# Variants of a minibinder against a putative Runella endonuclease

The starting design is a 64-residue minibinder that sets three helices and their connecting loops against a putative restriction endonuclease domain-containing protein from Runella. The structures and binding effects described here, however plausible, are computed rather than measured.

Target sequence: MVPAISSSFTSEEYLAFERASQQRHEFIYNTLIEMAGATLEHNRIVKNLFLLVGNYLRSSKSEVLGSDMRVFNPQNGSYFYPDIVISDGEAQTIENDNLTNPILVIEVASPSTAVFDKTDKFIAYRSIETLKEYVLVSTELPQMEVFRKNDKGDWSVETVHGLDKMALFQSVGVSVLLKDVFEKVF

Starting binder: MRELTEEQRIYLERLARIFRDDFGFSDDEVARYIEQFRDLSEEEIAEILMVFEEARRDMIRRRQ

Co-folded model of the target and the binder:
Amino acid sequence: MVPAISSSFTSEEYLAFERASQQRHEFIYNTLIEMAGATLEHNRIVKNLFLLVGNYLRSSKSEVLGSDMRVFNPQNGSYFYPDIVISDGEAQTIENDNLTNPILVIEVASPSTAVFDKTDKFIAYRSIETLKEYVLVSTELPQMEVFRKNDKGDWSVETVHGLDKMALFQSVGVSVLLKDVFEKVF
Amino acid sequence: MRELTEEQRIYLERLARIFRDDFGFSDDEVARYIEQFRDLSEEEIAEILMVFEEARRDMIRRRQ
């Protein structure tokens, strides 16, 4: 269960509050959701993915950004801090600190957030027009769920399970071996 | 813990009342966030207060 405050904040009010706060909050469907600290295993997975994906995209126009990059969905007014986000070409921002054109989002799920990340948070992300893939990485088993939007706008999921398996992030043409993603975790 | 100026104290007290009275924050939530805002400059706190003073005025107008 994540801590949450139902709020009537406008975007301006949320940003004023958020920029002043020491703790980060996602703002999803008018609900402030305080972000929890991350475990060692979470940090290892994020670092591994940053290295793998960043090396692949080093000469790309697409930018690989971390959890300090706030992502904004203008369709529903939600704000997110994904563990990793890749922009659709050059990053487009509002006020230089709100990314508006993610193509791929990667969330490394903790046990306490896994259900929310798969349900309400995914639903809040998927109306972002540029977003083509949403990836959930388990911290409990060597598994990824890759959600992909097809040309008709429908979302499907591919589950990749096992350290000997490759995951393909089709939106950016990146393949990762799960053994490398989960190095020093499993 | 850094000591507040008189203006910081006044601004934070007003902000606390708005959060509690107009945005429904619990007493624990108000205390926690106001404590975080003590590290901000007087000018930064005033800017936040201006945003939430306008929010409060807008809420009052909508209730008419």

The binder's F19, F23, F25, Y33, F37 and F52 gather around target F9 and F17. Helix 2 adds polar contacts with target Q22, H25 and E34, while helix 3 lies along the target helix bearing E13, A16 and A20. Each mutant is built on the best design so far, the incumbent, and compared with it.

## 1. F25->I

The binder with F25->I is predicted to underperform the incumbent by a wide margin. F25 sits in the loop after helix 1, against target I5, F9 and F17. The mutant cannot be placed reliably, perhaps because a short, branched side chain cannot span that patch as a ring does. F25 stays.

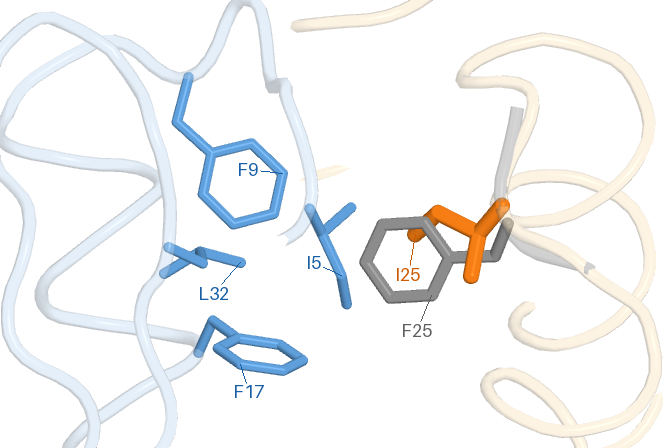
F25->I laid onto the earlier pose, with the old side chain gray, the new one orange, and target I5, F9, F17 and L32 blue. Only one of the repeated predictions is pictured each time, with dashes for its possible hydrogen bonds; the discussion ignores those that don't recur across predictions.

## 2. F19->D and F25->M

Relative to the incumbent, F19->D with F25->M makes the predicted interaction much weaker. Both original rings touch target F17, and without them no dependable pose emerges. Burying an aspartate there would probably be costly, but the edits cannot be judged separately. Neither is kept.

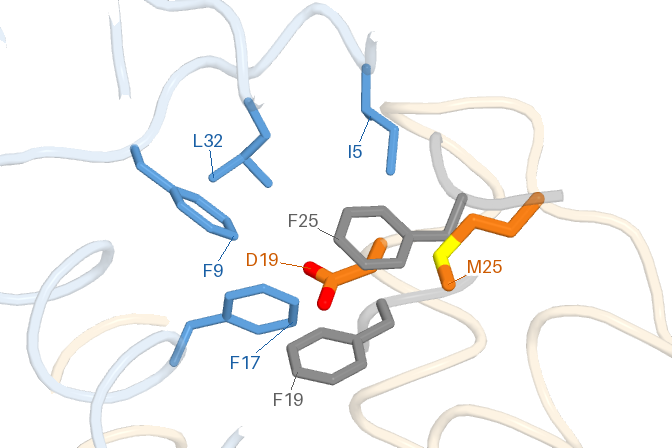
F19->D and F25->M laid onto the earlier pose beside target I5, F9, F17 and L32.

## 3. L40->Y and I48->V

The variant with L40->Y and I48->V is expected to engage the target far less strongly than the incumbent. Loop residue L40 and helix 3 residue I48 both rest on target A20, whereas the mutant's placement is uncertain. Tyrosine may crowd that spot, or valine may leave a gap. Both edits are dropped.

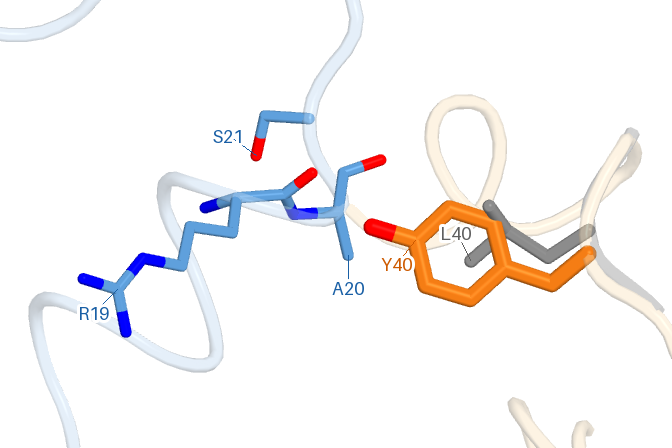
L40->Y superposed on the earlier pose near target R19, A20 and S21.

## 4. V51->N

The binder with V51->N falls short of the incumbent in predicted binding. V51, on helix 3, leans on target E13 and A16. The mutant gives no trustworthy pose, but I suspect a polar amide suits the alanine methyl and glutamate methylenes less well. Valine remains.

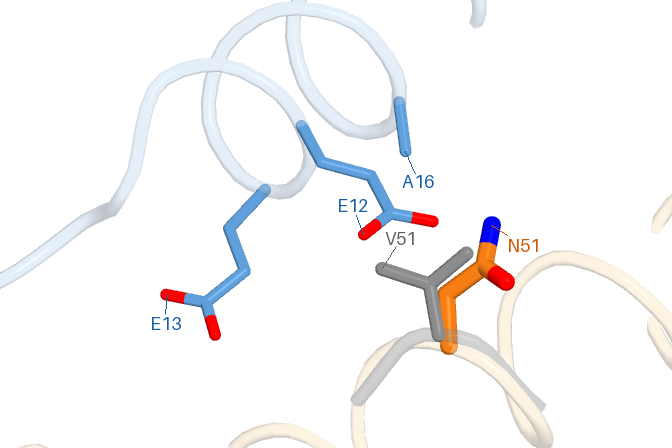
V51->N laid onto the earlier pose near target E12, E13 and A16.

## 5. I48->L

Relative to the incumbent, I48->L makes the modelled interaction much stronger. Isoleucine touches target A20; leucine keeps that contact and also reaches A16, a helical turn away. Moving the branch outward probably covers these small residues better, and leucine is also more comfortable in a helix. This mutant becomes the incumbent.

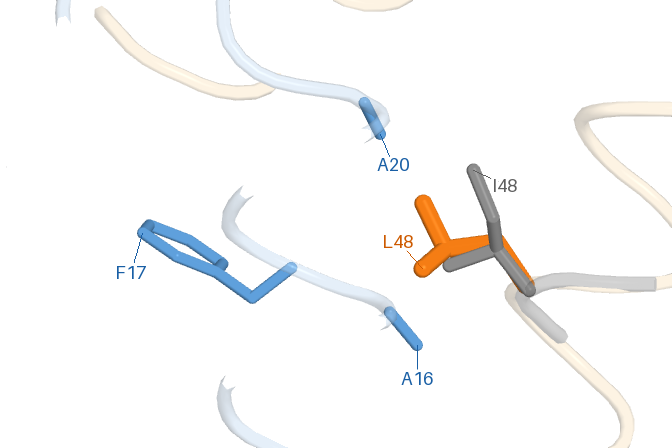
I48->L with target A16, F17 and A20.

## 6. F19->M and M59->L

The variant with F19->M and M59->L is predicted to engage the target far more weakly than the incumbent. On helix 1, M19 makes no lasting contact where F19 met target F17. Binder position 59 goes from grazing target S8 to lying against E12, E13 and A16, and the binder sits differently. The lost ring may matter, though neither edit is isolated. The pair is discarded.

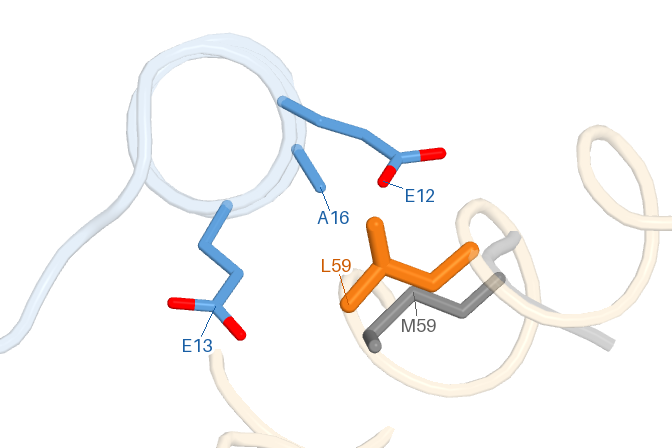
M59->L near target E12, E13 and A16, with the old binder laid onto the new pose.

## 7. F25->W

The binder with F25->W is computed to underperform the incumbent. Tryptophan retains target I5, F9 and F17, adds L32 and hydrogen-bonds to S7. These richer contacts do not explain the loss, and phenylalanine stays.

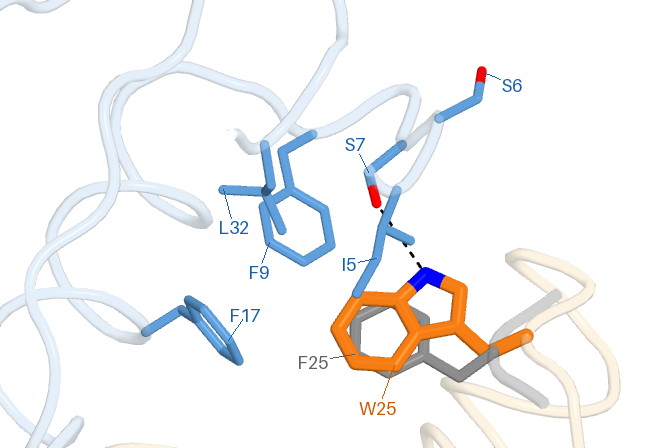
F25->W among target I5, S6, S7, F9, F17 and L32.

## 8. A55->M

Compared with the incumbent, A55->M weakens the predicted interaction. Either side chain on helix 3 touches target E13, and in the mutant binder V51 also reaches target E12. The contacts offer no clear cause, although confining a flexible methionine may cost more than it returns. Alanine is retained.

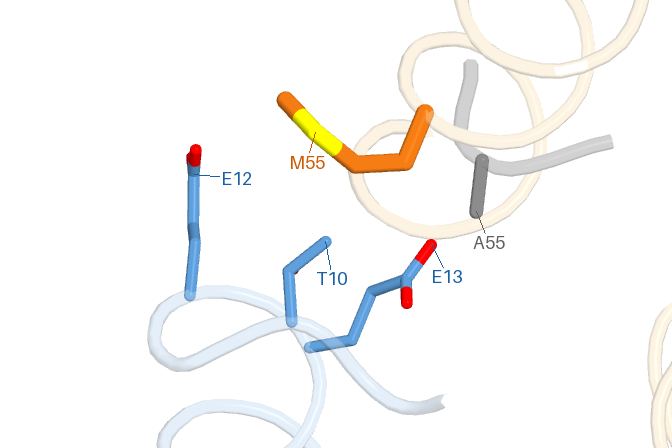
A55->M beside target T10, E12 and E13.

## 9. Q36->N

The Q36->N variant is expected to hold the target much less strongly than the incumbent. From helix 2, Q36 hydrogen-bonds with target Q22, partly through backbone groups, and with Q23. Asparagine still touches Q22 but loses those bonds, and binder F25 slips off target F17. One methylene shorter, the amide apparently cannot reach its partners. Q36 stays.

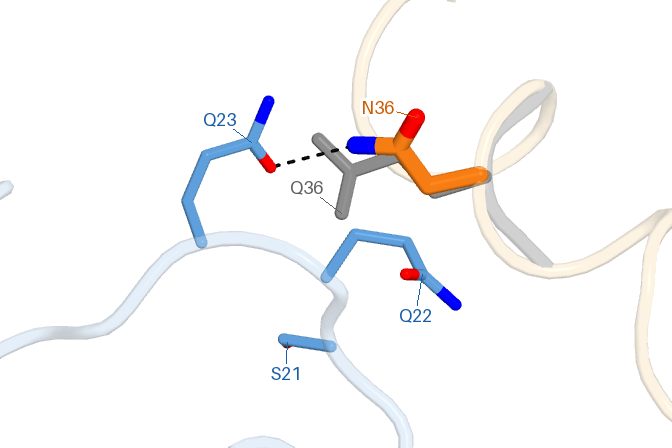
Q36->N beside target S21, Q22 and Q23.

## 10. E29->D and D39->R

The binder with E29->D and D39->R is predicted to outbind the incumbent. Both sites lie on helix 2. D29 touches target I5 just as glutamate did, while R39 preserves the hydrogen bond to target Q22 and also lies against that residue. The added packing could explain the gain, but neither edit is tested alone. Both join L48 in the new incumbent.

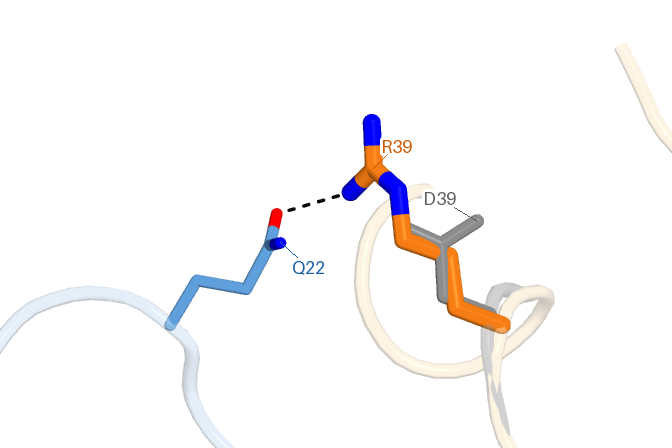
D39->R next to target Q22.

## 11. F25->W with D29 and R39 present

Relative to this incumbent, F25->W makes the computed interaction far weaker. This time, replacing the ring that covers target I5, F9 and F17 leaves no reliable pose. Tryptophan loses in both backgrounds, suggesting an awkward fit, though why it loses more here is unclear. The edit is again dropped.

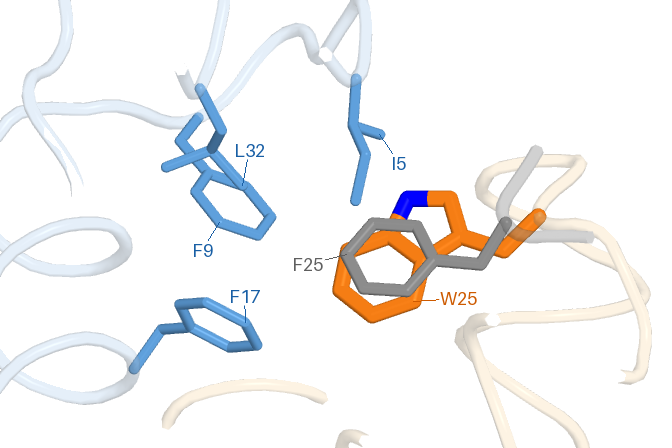
F25->W superposed on the earlier pose near target I5, F9, F17 and L32.

## 12. F37->I

The F37->I variant is modelled as engaging the target far less strongly than the incumbent. F37 reaches from helix 2 across target F17 and A20. The mutant has no well-defined placement, plausibly because isoleucine lacks the reach and flat face to bridge them. F37 remains.

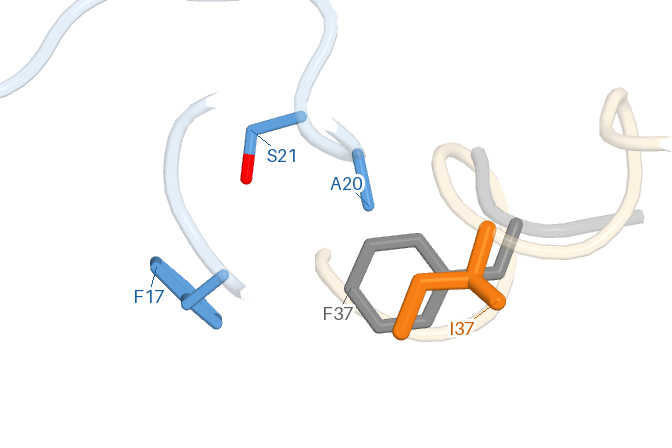
F37->I laid onto the earlier pose near target F17, A20 and S21.

## 13. D58->R

The binder with D58->R is expected to outbind the incumbent. Aspartate, late in helix 3, has no persistent target partner. Arginine forms a salt bridge with target E13, rests against T10 and hydrogen-bonds to the backbone of S8. Its length and positive charge both seem suited to this acidic edge of the site, and R58 is carried forward.

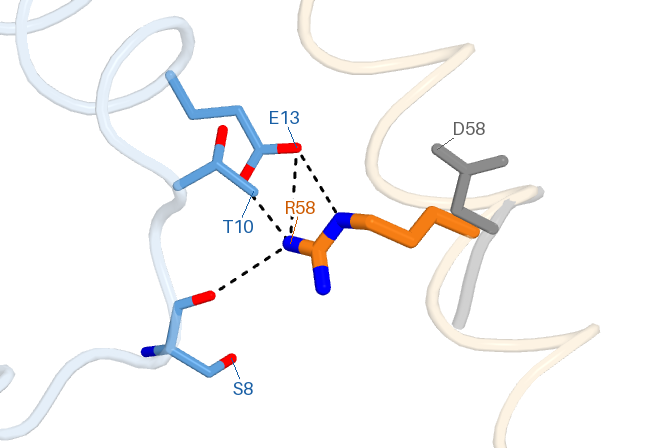
D58->R with target S8, T10 and E13.

## 14. R32->K and F52->A

Against the incumbent, R32->K with F52->A makes the predicted interaction much weaker. On helix 2, lysine preserves the salt bridge to target E34. On helix 3, alanine gives up the contacts of F52 with target F9, E13 and F17. Binder F25, L48 and A55 also lose target F9, A16 and E13, respectively. The missing ring is the likelier cause, though the pair cannot prove it. Neither edit is kept.

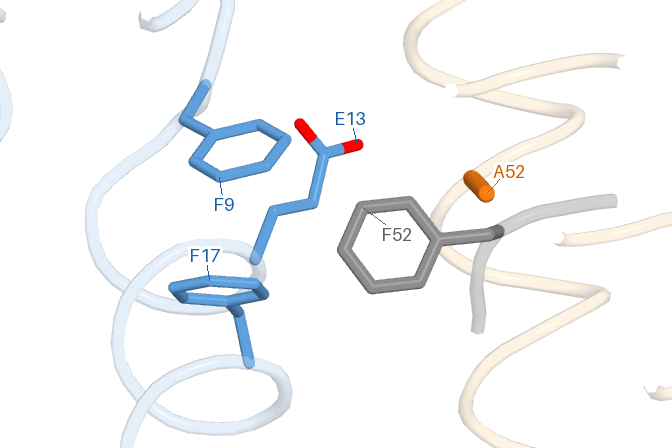
F52->A facing target F9, E13 and F17.

## 15. F52->N

The F52->N variant is predicted to engage the target far less strongly than the incumbent. With a small amide replacing the ring against target F9, E13 and F17, no convincing pose appears. This single edit supports the inference that the position needs a large nonpolar surface. F52 stays.

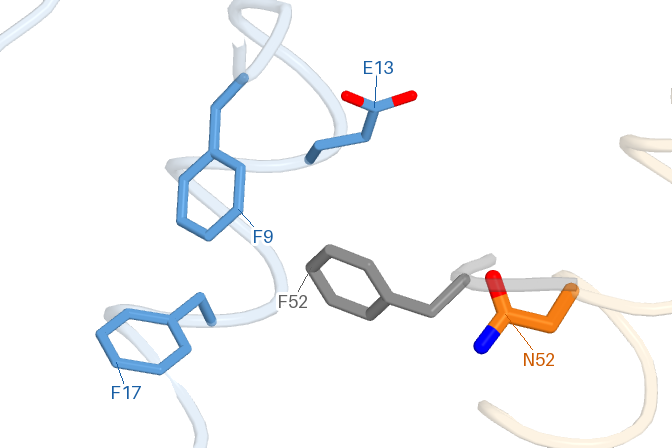
F52->N laid onto the earlier pose beside target F9, E13 and F17.

## The resulting design

The best design is mutant 13, carrying E29->D, D39->R, I48->L and D58->R. It is predicted to bind far better than the start, with a confidently modelled interface. In this model R39 still lies against target Q22, though without the hydrogen bond.

Final binder: MRELTEEQRIYLERLARIFRDDFGFSDDDVARYIEQFRRLSEEEIAELLMVFEEARRRMIRRRQ

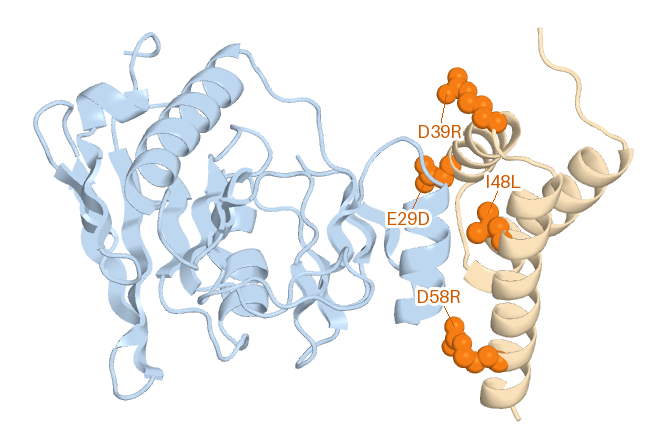
The whole final complex, with the target pale blue, the binder pale orange and side chains that differ from the start as orange spheres.

## What this target wants from a binder

The predictions favor an aromatic core over target F9 and F17, with phenylalanine at binder positions 25, 37 and 52. F19 probably belongs with them, although it changes only in paired edits; F23 and Y33 make contact but are untested. Along the target helix, the preferred binder residues are modest in size and nonpolar: L48, V51 and A55.

Around that core, the models favor polar side chains with reach: binder Q36 for target Q22 and Q23, and binder R58 for target E13 and the S8 backbone. Binder D29 and R39 are favored as a pair, and either arginine or lysine at position 32 can meet target E34.

The predictions argue against smaller or polar replacements for the core rings, asparagine at binder position 36 or 51, and the extra bulk of W25 or M55, even where it adds contacts.